# A nanobody against bacterial glutamate racemase

A protein surface mixes hydrocarbon, charged groups and exposed backbone. A binder has to fit the nonpolar parts closely while replacing the hydrogen bonds that the polar parts lose as water leaves. Here the surface belongs to bacterial glutamate racemase, the enzyme that supplies D-glutamate for the cell wall, and the binder is a 123-residue nanobody.

Target sequence: MKIAFFDSGIGGLSVLHHAMRVLPNEQFVFYADEDNVPYGVKTREEVMGFVQQAFDFLVGCDVKAIVVACNTATSVAVREMRHRYDIPIIGMEPAAKKALDLDGEHRVLVAATPITVHGKKMQILIDRFDKDHLVDLLPLPRLVEFAEREEFRSEAVRAYLEQELGRFPLADYSALVLGCTHFNYFKDTMREIMPENMHFVDGNEGTVRELMRQLDARHGLENLPQTVDYYYSGRRVEDAAELARIARYMERLDLVYEIH

Starting nanobody: ELQLVESGGGLVQAGGSLTVSCAASGFIFSVNAMGWSRQAPGKERELVAAISVTGITKYADTVKGRFTISRDNAKNTLYLQMNSLKPEDTAMYYCAARNFGGLLRFTESNAYWGQGTQVTVSG

Structure prediction before any mutation:
Amino acid sequence: MKIAFFDSGIGGLSVLHHAMRVLPNEQFVFYADEDNVPYGVKTREEVMGFVQQAFDFLVGCDVKAIVVACNTATSVAVREMRHRYDIPIIGMEPAAKKALDLDGEHRVLVAATPITVHGKKMQILIDRFDKDHLVDLLPLPRLVEFAEREEFRSEAVRAYLEQELGRFPLADYSALVLGCTHFNYFKDTMREIMPENMHFVDGNEGTVRELMRQLDARHGLENLPQTVDYYYSGRRVEDAAELARIARYMERLDLVYEIH
Amino acid sequence: ELQLVESGGGLVQAGGSLTVSCAASGFIFSVNAMGWSRQAPGKERELVAAISVTGITKYADTVKGRFTISRDNAKNTLYLQMNSLKPEDTAMYYCAARNFGGLLRFTESNAYWGQGTQVTVSG
């Protein structure tokens, strides 16, 4: 049986990229809802509908777990999907808490989509764990659009990031939390803007650890040759040009993986 | 069916040159990362060189400046040009492919391997 990774677009490849390193003997399905990306500017009802359609498709693909490799979809839909399906459903780990636990004295800047920034799960996390009011929220919806067209290092991207990050006294911050899986593609451009003492935090490691824990508890870990099947909005990706696009995203992730 | 067939190995004198090649079939060559590894008697297999889908190359320190990896996507063929050969380069040379792009790590579980071609450097 296969492990499914779901995202609104190609951002979820950053989570799959990590999973492929730590699970070398598993088989994967990657589902990107490219017809409806970006999710971060949709209504909650629209996102719920898109996630439901993707799950209906994925449960027919012989899957033993589904990772929602999308912070927006995790915020909106993961609780409801867990009520509807018996297999493990893993959402993105909340990296803001991880950033607070690592330092606890400096400020933390959480970059995310508008839905995630204004979501109930984010507010509950801040109320529970950010007693000293160290968390600031920064919506970056344009990064999803840039990533989906493979635009990572242009003057437009740099100008956008300089403008948005420049609204904050970055010397006071220890972490930039990557609260959307699409944001990992930009770590080199962001690193050039950020001061040396400010570091990236994301949920990728924690998410994959939770996947491994839940599969192990069900004796669901296998020892197979690693494969990945790719889908765009329920359609199998078999075209060489589309596979080459995916390969370019994976190479981009290789380039930025070690940037902290 | 996926196949990787190495050729071009042989006996060569120290200081000489040799090109080994790998003919690939049964998969979309152009979207796979490709690599060469080698195994000398009594040693573990080690990565020699790798080339990404977009042509980014990686080399072991022991071969930098002497070996060149290249690929011809139109012919589904991977090459390793080996110059200034040393007796220490004597090994079985294996072609590897990952069945998806973007990763320059090749293991028994994440890559397909050829049967190898022997390179022997004398003198």
């Amino acid at each position: 049986m296969k492990i499914a990774f779901f995202d609104s677009g190609i951002g979820g490849l950053s989570v799959l990229h990590h999973a492929m390193r730590v699970l070398p003997n598993e088989q994967f399905v990657f589902y990107a809802d490219e017809d409806n990306v970006p999710y971060g500017v949709k209504t909650r009802e629209e996102v719920m509908g898109f996630v439901q359609q993707a799950f209906d498709f994925l449960v027919g693909c012989d899957v033993k777990a589904i990772v929602v490799a999308c912070n927006t979809a995790t915020s909106v839909a993961v609780r409801e999907m867990r009520h509807r399906y018996d297999i493990p459903i893993i959402g993105m780990e909340p990296a803001a808490k991880k950033a607070l636990d690592l330092d606890g004295e400096h400020r933390v800047l959480v970059a995310a989509t508008p839905i995630t920034v204004h979501g109930k799960k984010m507010q509950i996390l801040i109320d529970r764990f950010d007693k000293d009011h160290l968390v600031d929220l920064l919506p970056l919806p344009r990064l999803v659009e840039f990533a989906e067209r493979e635009e990572f290092r242009s003057e437009a991207v740099r100008a956008y990031l300089e403008q948005e990050l420049g609204r904050f006294p970055l010397a006071d911050y220890s972490a930039l939390v990557l609260g959307c899986t699409h944001f990992n593609y930009f770590k080199d451009t962001m690193r050039e803007i950020m001061p040396e003492n400010m570091h990236f935090v994301d949920g990728n490691e924690g998410t994959v650890r939770e996947l491994m824990r839940q599969l192990d508890a069900r004796h669901g870990l296998e020892n197979l040759p690693q494969t990945v099947d790719y889908y765009y909005s329920g359609r199998r990706v078999e075209d060489a040009a589309e596979l080459a696009r995916i390969a370019r995203y994976m190479e981009r992730l290789d380039l930025v993986y070690e940037i902290h | 069916e996926l196949q990787l067939v190495e050729s071009g190995g042989g006996l060569v004198q120290a200081g000489g040159s040799l090109t080994v090649s790998c003919a690939a079939s049964g998969f979309i060559f152009s979207v796979n990362a490709m690599g060469w590894s080698r195994q000398a008697p009594g040693k573990e297999r080690e990565l020699v060189a790798a080339i990404s889908v977009t042509g980014i190359t990686k080399y072991a320190d022991t071969v930098k400046g002497r070996f060149t990896i290249s690929r011809d996507n139109a012919k589904n063929t991977l090459y390793l040009q080996m110059n200034s050969l040393k007796p220490e380069d004597t090994a079985m040379y294996y072609c590897a492919a990952r069945n998806f792009g973007g990763l320059l790590r090749f293991t028994e579980s994440n890559a397909y391997w050829g049967q190898g071609t022997q390179v022997t450097v004398s003198g």

All structures and outcomes are computed rather than measured, with the effect of each change inferred from a prediction of the interface. Each variant is compared with the parent sequence, meaning the best design up to that point. Mutations are always in the nanobody, and numbering runs sequentially along each chain instead of following an antibody scheme.

## The nanobody's binding loops

The T54R/G101Q variant is predicted to be a worse binder than the starting sequence. It adds a long cation to CDR2 and gives a CDR3 glycine a polar side chain. Neither design can be placed reliably on the target, so contacts cannot explain the difference.

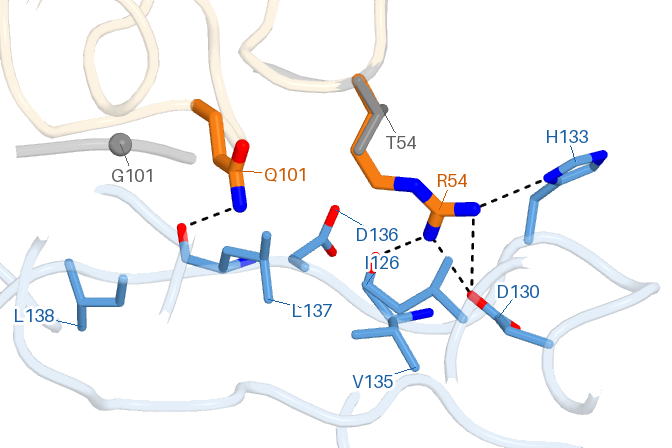
T54R and G101Q near target D130, H133 and D136, with the parent overlaid on the variant's pose; old side chains are gray, new ones orange and target residues blue. Here and below, any dashes link polar atoms that lie close in one sampled model; the description keeps to bonds found in a majority of the models.

The predicted effect of G102I with L103H is a reduction in binding. CDR3 gains a branched side chain at one position and a more polar one at the next. The binding mode remains uncertain, and the starting sequence stays the parent.

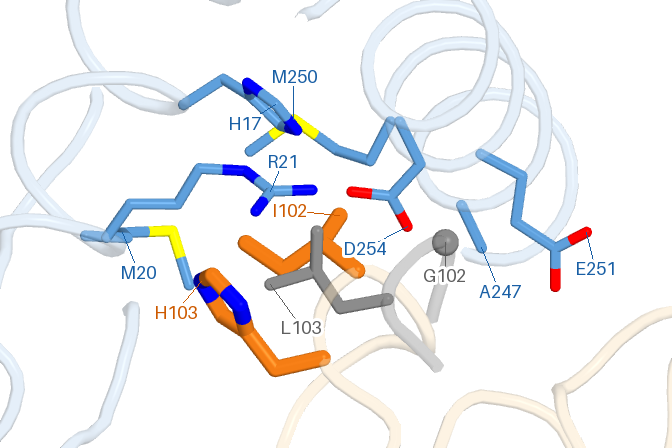
G102I and L103H with target H17, M20, R21 and D254.

With V31W and L104D, modelled engagement with the target likely fades. A bulky indole enters CDR1 and a carboxylate replaces hydrocarbon in CDR3, again with no dependable structure to interpret. Neither is kept.

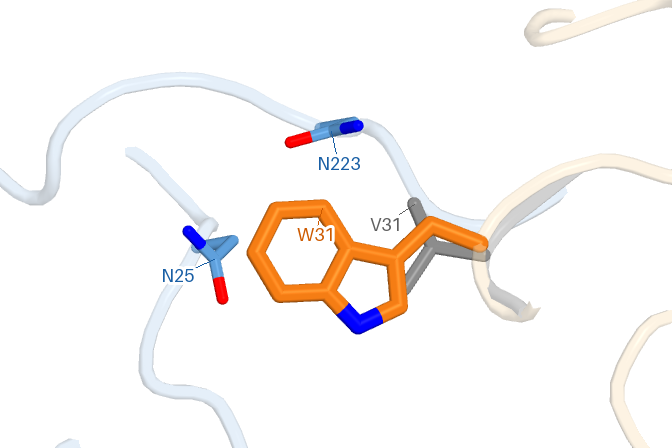
V31W near target N25 and N223, with the parent overlaid on the variant's pose.

In the S52G/F100P variant, predicted recognition of the target is far better, and it becomes the parent sequence. The nanobody now has a well-defined pose. Its P100 rests against target L243 and makes a backbone hydrogen bond to target Y230, while its G52 only grazes target E251.

Proline restricts the backbone and may hold CDR3 in a suitable shape, whereas glycine may give CDR2 room to settle. Because the mutations arrive together, their contributions cannot be separated.

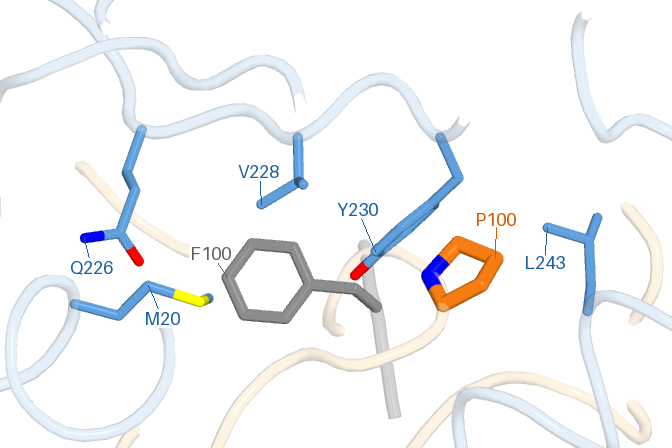
F100P with target V228, Y230 and L243.

## CDR3 and its surroundings

The L103I/S109V variant is expected to bind less well than the parent and is dropped. Isoleucine keeps the leucine's contacts with target H17, M20 and R21. The clearer change is at binder position 109, where serine hydrogen-bonds to target N25 and pairs backbone to backbone with target Q226. Valine makes neither bond, plausibly because it lacks a hydroxyl and its branching hinders a close approach.

Elsewhere, binder V31 leaves target L243, and the bond to target Y230 shifts from binder P100 to G101.

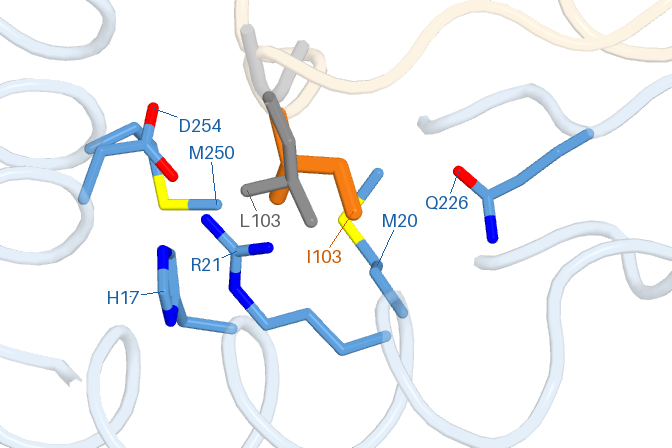
L103I with target H17, M20 and R21.

The computed effect of I28W with P100Q is a large reduction in binding, so the parent stands. Binder I28 lies against target A240, whereas tryptophan finds no stable partner. Glutamine touches target V228 and bonds to its backbone, but gives up the proline's contacts with Y230 and L243. Binder L103 also loses target R21, although binder I56 gains target L255. The new contacts apparently fail to repay the lost packing or loop rigidity.

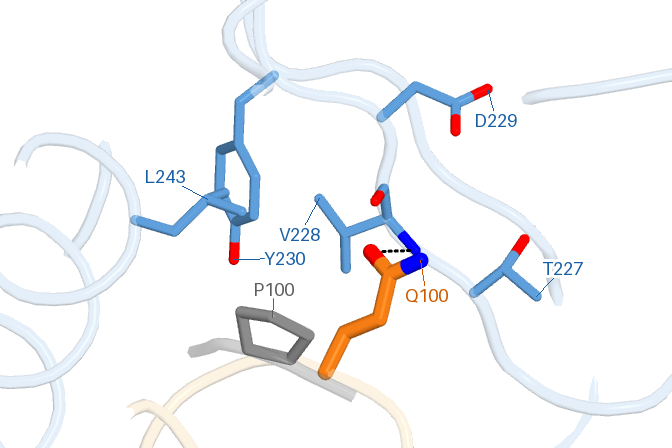
P100Q with target V228, Y230 and L243.

With G101S and L103N, predicted engagement likely fades sharply, and neither is retained. In the parent, G101 sits at the edge of contact with target M20, Y230, I246, A247 and M250, and L103 covers target H17, M20 and R21. The variant has no reliable placement. Crowding at the glycine or an amide in place of the leucine's hydrocarbon could each be responsible.

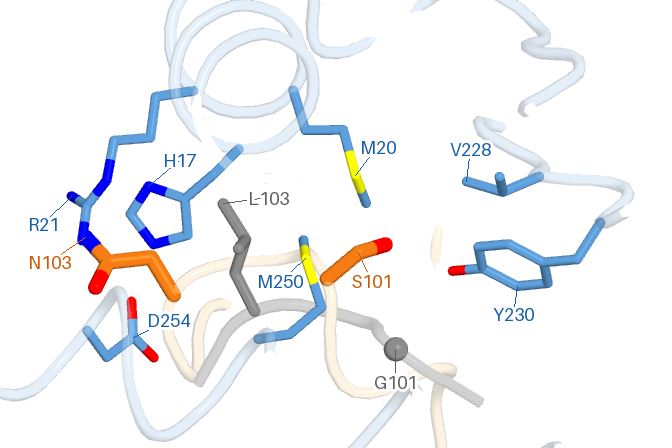
G101S and L103N overlaid on the parent's pose, near target H17, M20, R21 and Y230.

In the G55M/R105K variant, modelled recognition is essentially intact, and the parent is unchanged. Neither glycine nor methionine at binder position 55 holds a target contact. Lysine keeps the positive charge of binder R105 but no longer sits close to the like-charged target R21.

Binder I56 gains contact with target L255, binder L104 gains a backbone bond to target D254, and the bond to target Y230 passes from binder P100 to G101. These adjustments bring no evident net benefit.

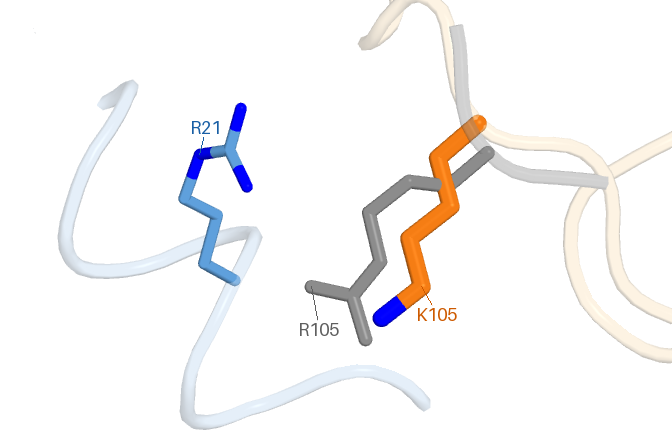
R105K with target R21.

## CDR1, CDR2 and the target's C-terminal helix

The I28V/V31L variant is predicted to be a far worse binder and is set aside. Shortening binder residue 28 removes its contact with target A240, while leucine at 31 meets the same A240, L243 and A244 as valine. Binder P100 loses target L243 and cedes its Y230 bond to binder G101, and binder V53 gains target E251. The longer leucine may displace CDR3, although the loss at position 28 could matter as much.

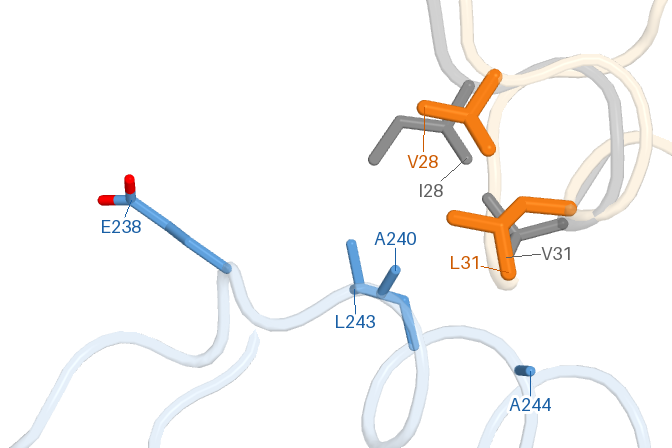
I28V and V31L with target E238, A240, L243 and A244.

The predicted effect of V31A with T54S is an improvement in binding, and both mutations pass into the parent sequence. Alanine gives up target A240 but keeps L243 and A244. Serine retains the threonine's packing against target R248 and both its backbone and side-chain hydrogen bonds to E251, shedding only the packing against that glutamate.

Binder V53 now also reaches target A244. A reasonable inference is that smaller side chains let the loops seat better on the helix while preserving the useful hydroxyl.

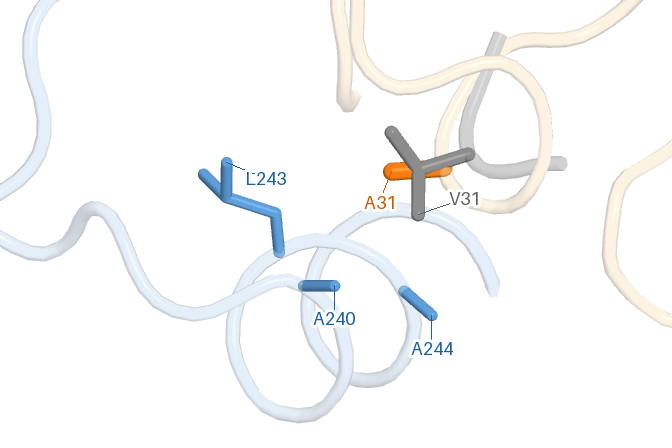
V31A with target A240, L243 and A244.

With I28M and V53K, computed engagement likely falls steeply, and the parent is retained. Its I28 touches target A240, and its V53 lies over target A244 and A247 with a backbone bond to E251. The variant cannot be positioned with confidence. Alanines offer a shallow nonpolar surface, which probably suits compact branched side chains better than a flexible methionine or a charged lysine.

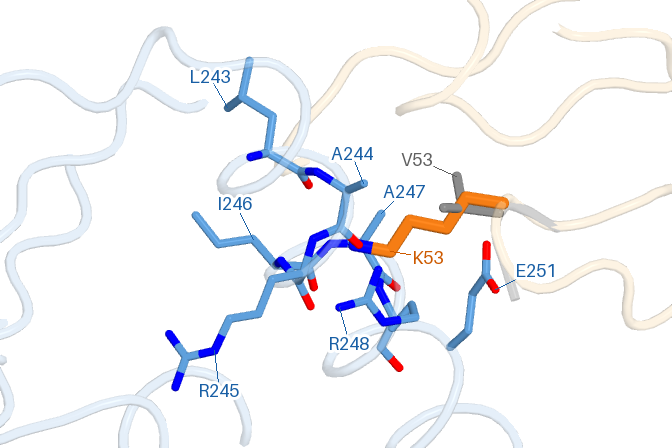
V53K overlaid on the parent's pose, near target A244, A247, R248 and E251.

In the S54T/R98K variant, predicted recognition is poorer, and neither mutation is kept. Threonine restores packing against target E251 with the same hydrogen bonds, while binder V53 moves from target A244 to R248 and E251. Lysine loses the arginine's hydrogen bond to target Q226. Either the shift along the helix or the missing bond could account for the decline.

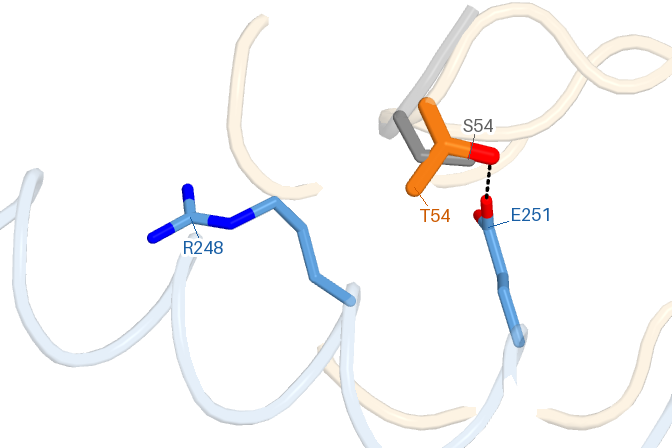
S54T with target R248 and E251.

The S30G/R105D variant is expected to bind about as well as the parent, which stays in place. Binder S30 merely brushes target A240 and A244, and glycine still brushes A244. Aspartate at 105 removes the positive charge near target R21 but forms no lasting salt bridge. Together with the lysine variant, this suggests that the apparent repulsion costs little.

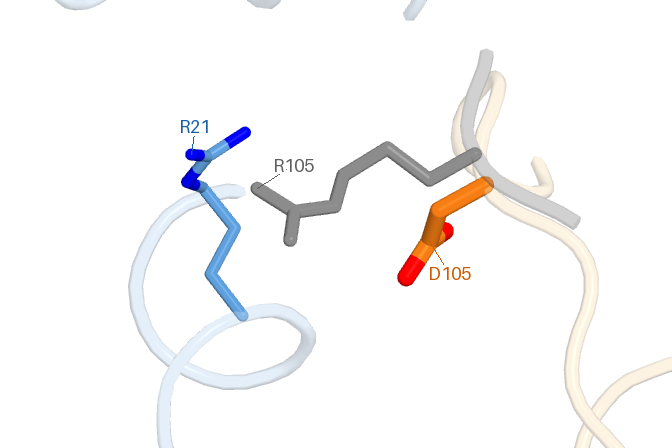
R105D with target R21.

## CDR3 between helices and loops

With L103F and S109N, modelled engagement likely intensifies, and the variant becomes the parent sequence. Where leucine lies on target H17, M20 and R21, phenylalanine lies on E251, D254 and L255 and makes a backbone bond to D254. Its broad ring can cover both a leucine and the methylene groups of acidic side chains. Binder I56 and L104 join in, against target L255 and D254 respectively.

Binder S109 has only glancing contacts by this stage, whereas asparagine bonds to target N25, rests on P225 and pairs backbones with Q226. The combined gains appear to outweigh two losses: binder R98's bond to target Q226 and binder P100's contact with target L243.

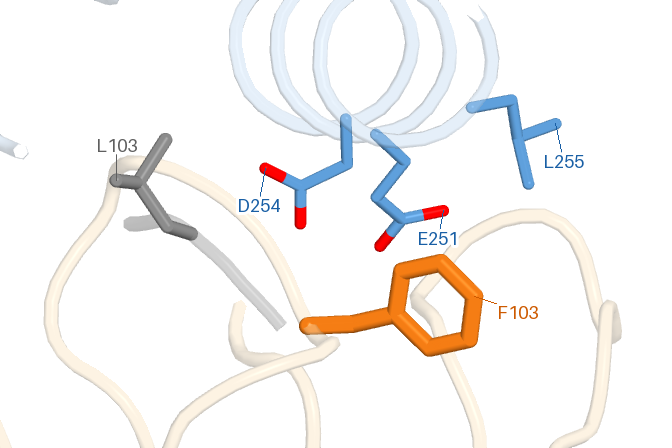
L103F near target E251, D254 and L255, with the parent overlaid on the variant's pose.

The computed effect of R98N with G101H is a large reduction in binding, and both are discarded. Asparagine loses the arginine's faint contact with target Q226. Glycine skims target H17, M20, M250 and D254, while histidine skims Y230, L243, A247 and M250 without gaining a firm hold.

Further along the loop, binder F103 loses its bond to target D254 and its contact with L255, and binder L104 no longer packs against D254. A side chain at 101 may therefore distort CDR3, a reading consistent with the glutamine and serine variants.

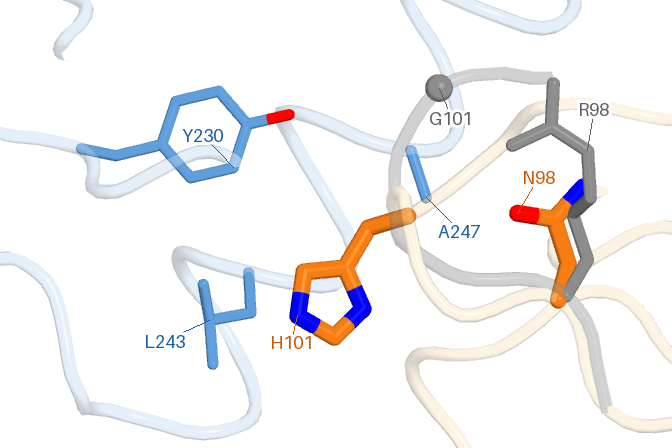
G101H and R98N with target Y230, L243 and A247, the parent overlaid on the variant's pose.

In the S54T/N99R variant, predicted recognition is far poorer, and the parent stands. Binder N99 hydrogen-bonds to the backbone of target Q226, but the longer arginine only grazes P225 and Q226. Threonine keeps the serine's contacts, yet binder V53 again loses target A244. That recurrence suggests that the extra methyl group disturbs its neighbour, and the lost asparagine bond may add to the cost.

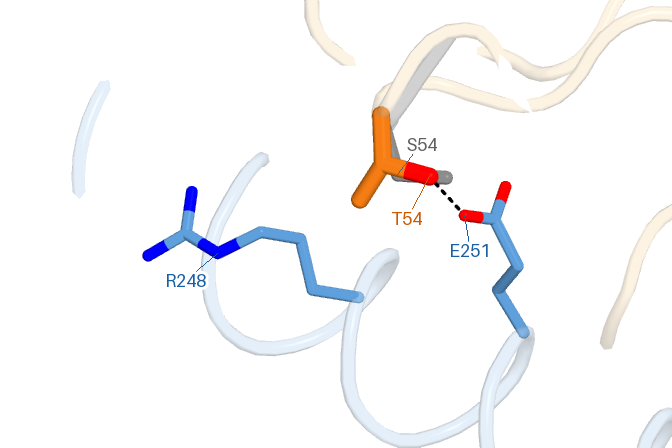
S54T beside target R248 and E251.

## The whole interface

The best design of the series carries V31A, S52G, T54S, F100P, L103F and S109N. Its interface is modelled with confidence, and it is predicted to bind far better than the starting sequence.

Final nanobody: ELQLVESGGGLVQAGGSLTVSCAASGFIFSANAMGWSRQAPGKERELVAAIGVSGITKYADTVKGRFTISRDNAKNTLYLQMNSLKPEDTAMYYCAARNPGGFLRFTENNAYWGQGTQVTVSG

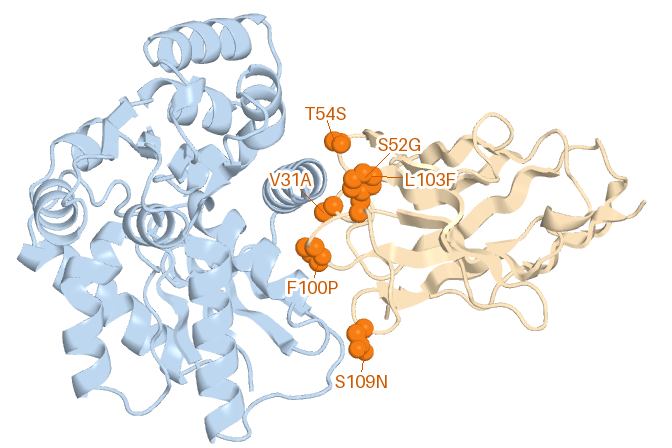
The final complex, with the target pale blue, the binder pale orange and side chains that differ from the start as orange spheres.

Because the mutations come in pairs, preferences at single positions remain inferences. Along the target helix from A240 to L255, the predictions favor compact nonpolar binder residues: I28, A31, V53 and I56. They also favor a small hydroxyl side chain at 54, bonded to target E251, with glycine nearby at 52.

In CDR3, they favor proline at 100 against target Y230, glycine at 101 and an aromatic ring at 103, with the backbones of 103 and 104 bonded to target D254. Short amides suit the target's loops, where binder N99, N109 and N110 together engage N25, P225 and Q226.

Binder positions 30, 55 and 105 tolerate the substitutions tried. The predictions argue against replacing I28, enlarging 31 or 54, putting a long cation at 53 or 99, making 103 polar, or adding a side chain at 101.